A minibinder series against the peptidase domain of a Gloydius halys metalloproteinase

The starting design was a 76-residue minibinder that met its target with a short N-terminal strand and two helices. The target was the peptidase M12B domain of the zinc metalloproteinase/disintegrin from Gloydius halys. All structures and binding outcomes described here were computed, and none was measured.

Target sequence: RFIKLAIYVDHGMYTKYAGNSERITKRVHQMINNINMMCRALNIVTSLSVLRIWSEKDLITVNASAPSSLTLFGAWRETVLLNRTSHDHAQLMTATIFNGNVIGRAPVGGMCDPKRSVAIVRDHNAILFIVAVTMTHEMGHNLGMHHDEDKCNCNTCIMSKVLSRQPSYEFSDCNENEYQTYVTDHSPQCILNDP

Starting design: QDWEYGTPKDQYEFLKADLAQLREISAEAHANDVGLSDEEFAELDRQLAQLEKVAAEARARNRADRAANGLPDDEQ

Computed backbone of the complex, before any changes:
Amino acid sequence: RFIKLAIYVDHGMYTKYAGNSERITKRVHQMINNINMMCRALNIVTSLSVLRIWSEKDLITVNASAPSSLTLFGAWRETVLLNRTSHDHAQLMTATIFNGNVIGRAPVGGMCDPKRSVAIVRDHNAILFIVAVTMTHEMGHNLGMHHDEDKCNCNTCIMSKVLSRQPSYEFSDCNENEYQTYVTDHSPQCILNDP
Amino acid sequence: QDWEYGTPKDQYEFLKADLAQLREISAEAHANDVGLSDEEFAELDRQLAQLEKVAAEARARNRADRAANGLPDDEQ
């Protein structure tokens, strides 16, 4: 499977890095490499089709409510991005500190949907691999995966209930099964057809 | 679905590392001409102040959690 990623970086993150767009760009490209390493177990290849930094101002409201920010980003993808860029899934990276210790949010099973093929991720760690795990976790939700629980409980896996200090690079067997079931049941066309 | 930090200790450790990075960026930006507007500098200062507050709150939650579980203070 091939997933074309669009990555947006909000104005707060631009300011967090003191306007150093080159530093942000290098960080994002390194995160994409890490995301691909984690996704290989699912036979998923990701590519960065769009990287945009909101260097002047945010194009949507980004606030401490992760649900509100995600809803606004999804609506913006539907009304603006789908007409402008070729991509399958879009993530917004933000410096915003979300309420409730939230570091990321995405709809479950939203891949290819105009409004729901989105995630938001806080740039919450200097160690870029930890943020890349968070981005992969949220993409996993879009691909139909739930948090690990019960028979497949893995406290350090990508889809764990909470982020541990030393996350592993692995999806659980339950995640793989949920992904294959999601593909069978929903037929997300944007990732199933040849590029 | 939301994803969150794990234990209070995990949250504090992550925020402490995040704060160290932001302090370094802020110090360098103020010491050099990085091309930011006055408004952008003010926003960077606001972000640093916010992260200091949030990290201090996480520190307090970690200390309270450890005390509730009969554990000693683990400050570095």

The binder's strand paired with the target backbone at Ile103, Gly104 and Ala106, setting binder Trp3 among target Val133, Thr134, His137, Val162 and Leu163. The following loop hydrogen-bonded to the Leu163 backbone. In the first helix, Asp18 formed salt bridges with target Lys16 and Arg122, while the second helix rested against target His11, Thr15, Lys16 and Ile97. Each round made substitutions in the working design, the best binder up to that point.

The first round combined Trp3His, Glu40Gln and Leu51Gln, which together seemed neutral for predicted binding. Histidine kept the strand pairing and hydrogen-bonded to target Thr134, but lost contact with Val133 and Val162. Binder Gln40 gave up the contact with target His11, and Gln51 gained a hydrogen bond to target Arg122. New polar bonds may have offset the lost packing. The starting design was retained.

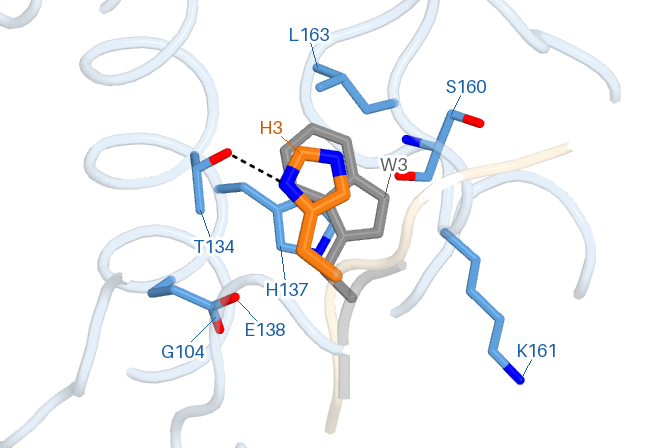
Trp3His near target Thr134, His137 and Leu163, with the old side chain in gray, the new one in orange and target residues in blue. Dashes in these pictures mark polar contacts in a single prediction; a bond that most other predictions lack is treated as absent in the text.

With Asp2Ser, Asp10Glu and Leu36His, recognition of the target was predicted to deteriorate. Binder positions 2 and 10 exchanged their salt bridges, to target Arg105 and Arg165 respectively, for hydrogen bonds, while His36 lay against target Ala18 as leucine had. The lost charge pairs were a plausible cause, although new ones appeared elsewhere and no substitution was tested alone. All three were discarded.

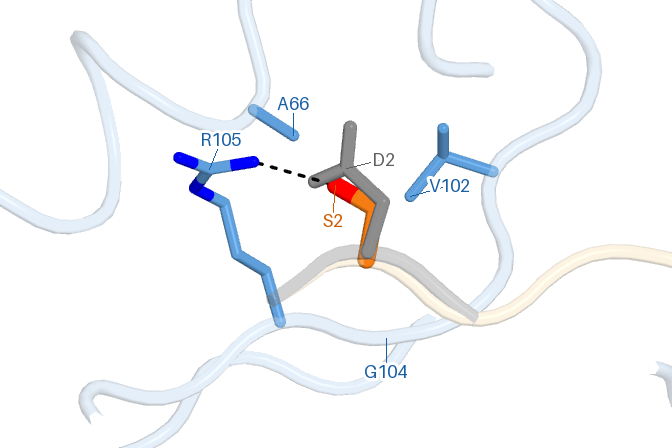
Asp2Ser beside target Val102 and Arg105.

Binding under Phe14Gly was predicted to improve, and this variant became the working design. The phenylalanine had contacted target Asn125, Ile130, Leu163, Ser164 and Arg165, whereas glycine only grazed His124 and Asn125. Binder Tyr5 gained a hydrogen bond to target Asn125 but lost one to His124, so the contacts did not readily explain the result. A bulky side chain may have kept the first helix from settling against these target loops.

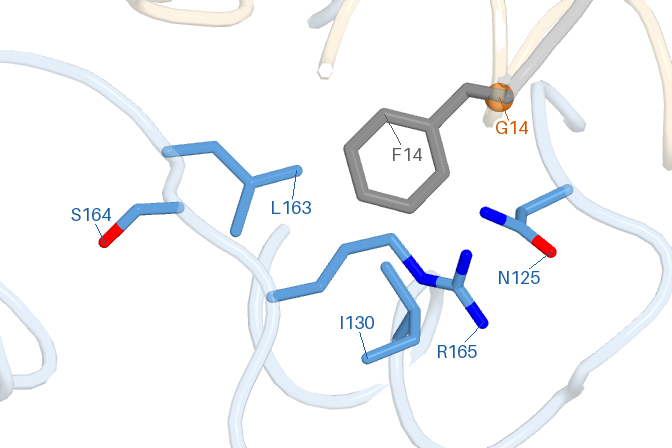
Phe14Gly with target Asn125, Ile130, Leu163 and Arg165.

After Leu44Gln, the modelled complex stayed about as strong as before. Leucine had leaned on target Thr15 and Lys16, and glutamine instead hydrogen-bonded to their backbone. This part of the second helix apparently accepted either kind of contact, and leucine stayed in place.

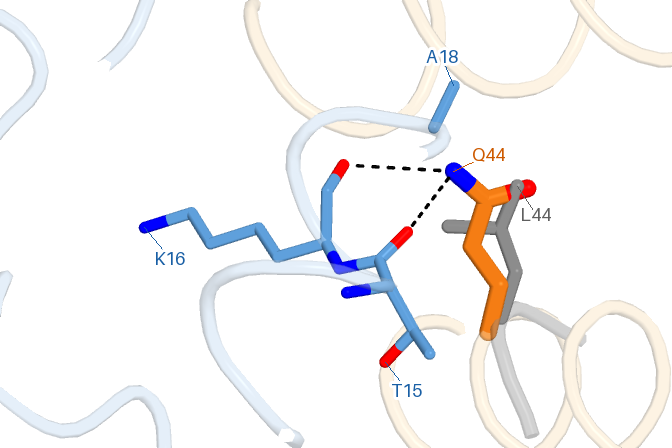
Leu44Gln beside target Thr15, Lys16 and Ala18.

The next substitution, Asp18Glu, seemed to help predicted binding slightly and was carried forward. Both acids formed salt bridges with target Lys16 and Arg122 and touched His124. The extra methylene of glutamate may have let the carboxylate reach the same partners with less strain. Binder Gln11 also regained a hydrogen bond to target Asn101.

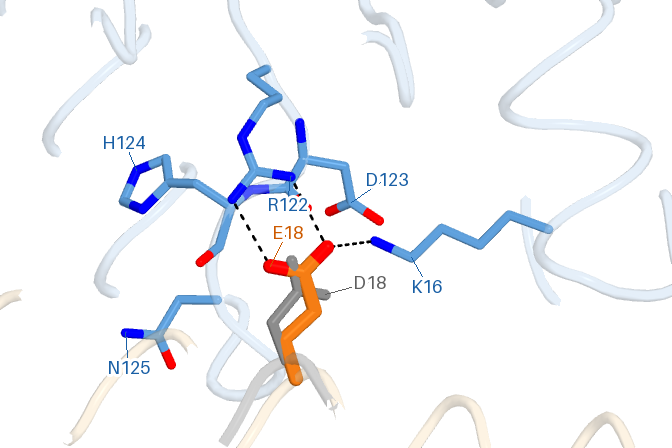
Asp18Glu among target Lys16, Arg122 and His124.

When Glu4Arg, Lys9Arg and Leu22Phe were made together, recognition was expected to improve slightly, and all three entered the working design. In the binder's loop, Arg4 kept the backbone bond to target Leu163, added a hydrogen bond to the Gly100 backbone and lay along Val102. In the first helix, Phe22 offered target Lys16 a broader nonpolar surface than leucine had. Binder Arg9 came close to the like charge of target Arg165, where lysine had made no steady contact, so the net gain may have concealed a cost.

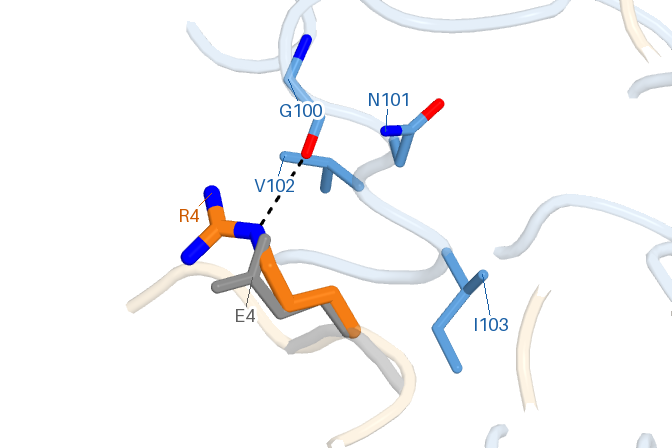
Glu4Arg alongside target Gly100, Asn101 and Val102.

Under Glu13Phe, Ala17Leu and Leu44Met, computed binding was slightly improved, and the set was adopted. Binder Phe13 rested on target Arg165, which the glutamate had not steadily engaged in the working design. Leu17 reached target Ile127, whereas alanine had only brushed Asn125 and Ala126, and binder Met44 kept leucine's contact with target Ala18. Added nonpolar packing along the first helix was a likely explanation, though the credit could not be divided.

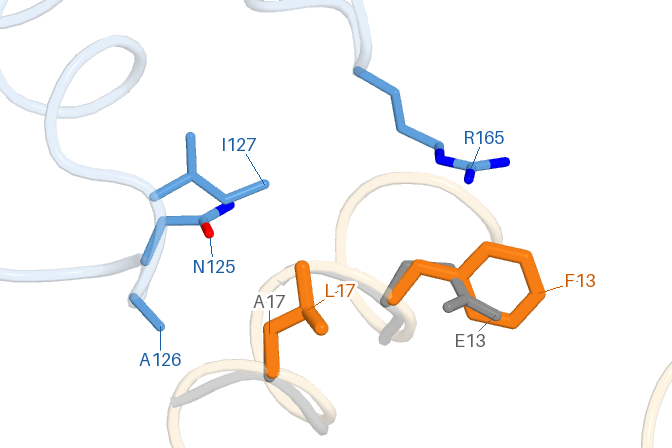
Ala17Leu and Glu13Phe with target Asn125, Ala126, Ile127 and Arg165.

Owing to Trp3Ile, Arg4Ala and Glu40Thr, the modelled complex weakened, and the set was dropped. Ile3 preserved the strand pairing but no longer reached target Val133, Thr134 or Leu163, and the hydrogen bonds to the Ser160 and Lys161 backbone disappeared. Binder Ala4 kept only its backbone bond, and Thr40 scarcely met target Thr15. Isoleucine lacks the ring and side-chain hydrogen-bond donor that tryptophan and histidine share, which may have mattered, although the other substitutions could also have contributed.

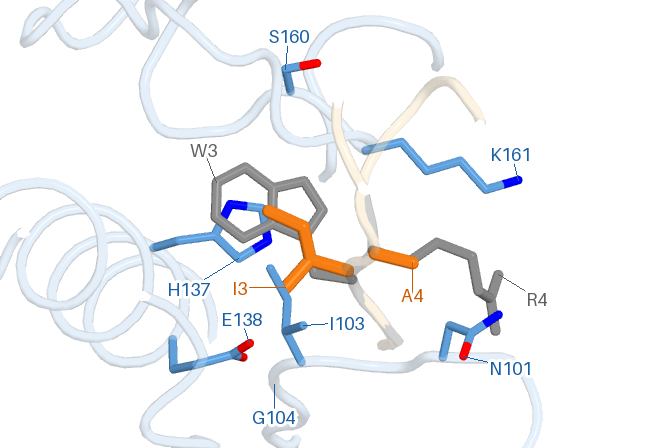
Trp3Ile and Arg4Ala near target Asn101, Ile103, His137 and Ser160.

Tested alone, Glu18Gln seemed to hurt predicted binding and was not kept. The amide hydrogen-bonded to target Arg122 and the Asp123 backbone, but the salt bridges to Lys16 and Arg122 were gone. Because glutamine is nearly the size of glutamate, the comparison pointed to negative charge as the useful property between these basic residues.

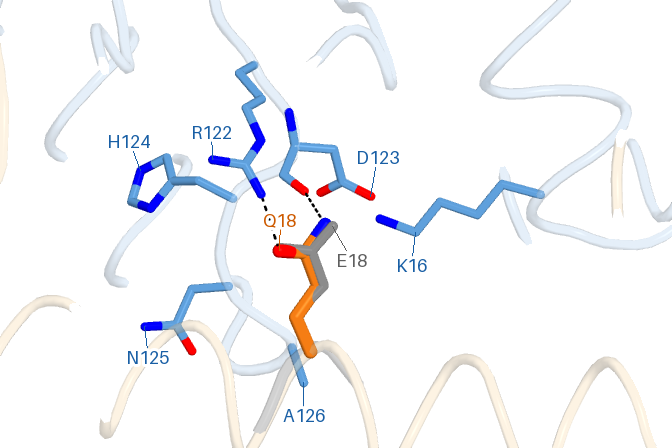
Glu18Gln among target Lys16, Arg122, Asp123 and His124.

With Phe13Ile, recognition was predicted to continue essentially unaltered. Isoleucine lay against target Arg165 as phenylalanine had, suggesting that this contact did not need an aromatic ring. The working design kept Phe13.

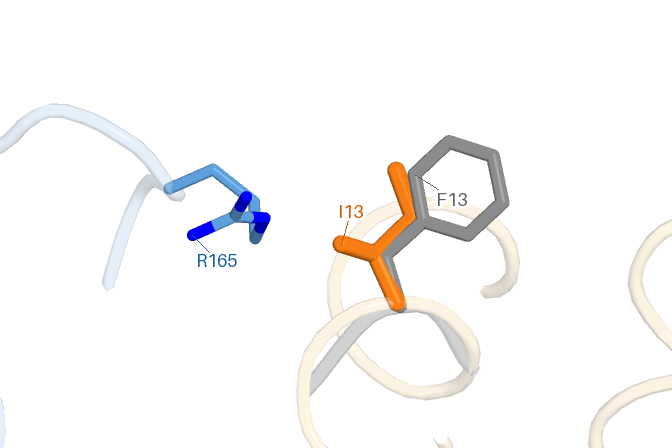
Phe13Ile beside target Arg165.

Binding under Phe22Lys was impaired in the prediction, so Phe22 remained. The ring had rested on target Lys16, which the new lysine hardly touched. The substitution probably removed useful packing against the aliphatic part of Lys16 while bringing a positive charge near another.

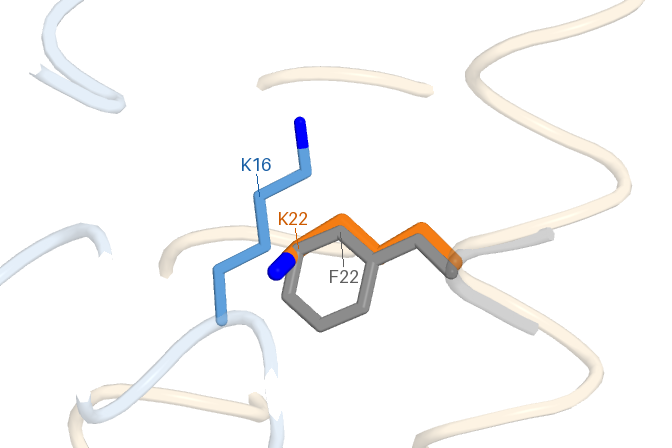
Phe22Lys beside target Lys16.

As a result of Arg4Gly, Arg9Trp and Gln47Asp, the complex was predicted to weaken, and none was carried forward. Gly4 lost the contacts with target Gly100 and Val102, and nearby binder Gly6 lost its backbone bond to target Leu163, perhaps because the loop became more flexible. The shorter Asp47 gave up hydrogen bonds to target Gly12 and Thr15. Binder Trp9 replaced the like-charge approach to target Arg165 with packing, but any benefit was apparently outweighed.

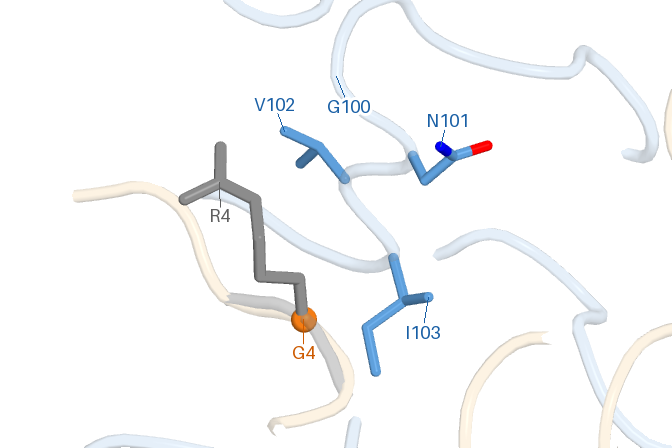
Arg4Gly alongside target Gly100, Asn101 and Val102.

On its own, Glu40Gln seemed neutral for computed binding. The glutamate had contacted target Thr15, whereas glutamine only skimmed Tyr14. Nearby, binder Glu43 gained a hydrogen bond to target His11 as binder Gln47 lost one to Thr15. The charge at position 40 appeared to matter little, and Glu40 stayed.

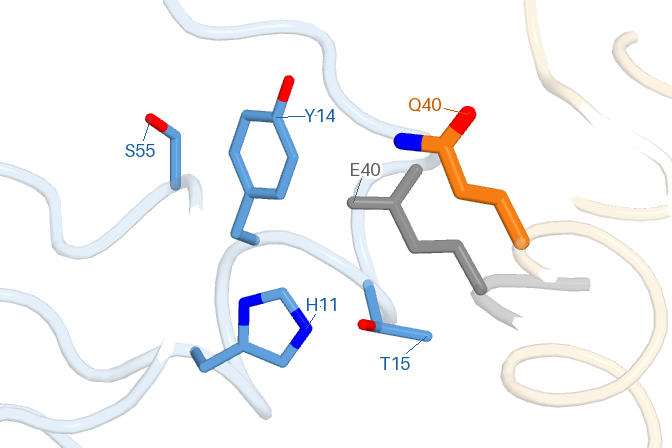
Glu40Gln near target His11, Tyr14 and Thr15.

When Gly14Glu was made, recognition was expected to deteriorate, and glycine was retained. Glutamate gained a hydrogen bond to target Asn125 and a salt bridge to Arg165, but binder Leu17 lost its packing with target Ile127, as did binder Glu18 with target Lys16. Like phenylalanine, it made more local contacts than glycine and fared worse, which suggested that a sizeable side chain here disturbed the seating of the helix.

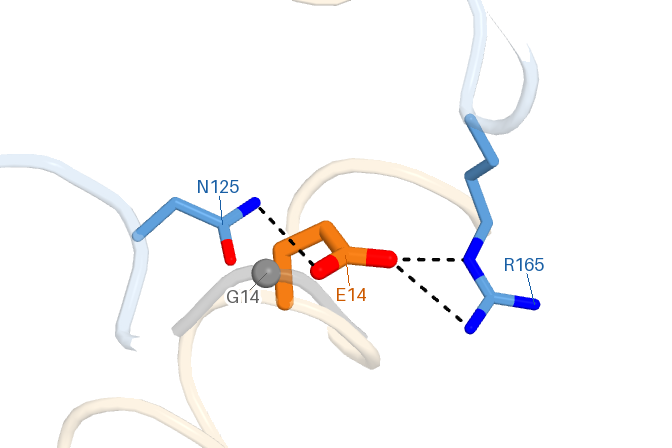
Gly14Glu with target Asn125 and Arg165.

The best design overall carried Glu4Arg, Lys9Arg, Glu13Phe, Phe14Gly, Ala17Leu, Asp18Glu, Leu22Phe and Leu44Met. Its predicted binding was far better than that of the starting design, and its interface was modelled with confidence.

Final design: QDWRYGTPRDQYFGLKLELAQFREISAEAHANDVGLSDEEFAEMDRQLAQLEKVAAEARARNRADRAANGLPDDEQ

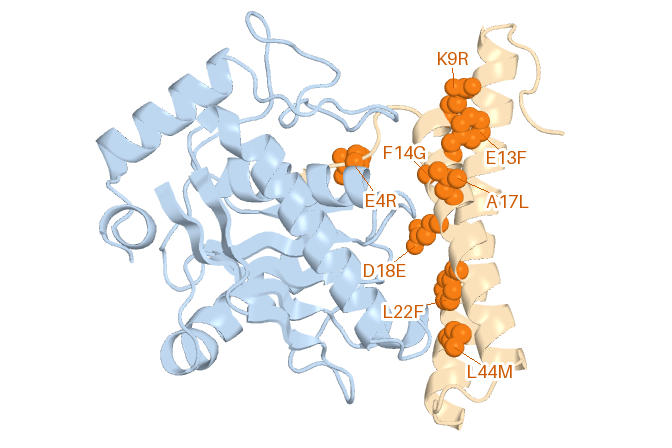
The final complex, with the target in pale blue, the binder in pale orange and the side chains that differ from the start as orange spheres.

The predictions favored a binder whose strand paired with target Ile103 to Ala106 and whose first helix carried three features supported by single substitutions: glycine at position 14, an acid at 18 (preferably glutamate) between target Lys16 and Arg122, and a nonpolar side chain at 22 against Lys16. Combined substitutions gave less certain support to a hydrogen-bonding ring at binder position 3, arginine at 4, aspartates at 2 and 10, nonpolar residues at 13 and 17, and glutamine at 47. Positions 40 and 44 each tolerated glutamine. The predictions disfavored large side chains at 14, even those that added contacts, along with loss of charge at 18 and lysine at 22, and more tentatively the trimming of positions 3 and 4 to smaller nonpolar residues.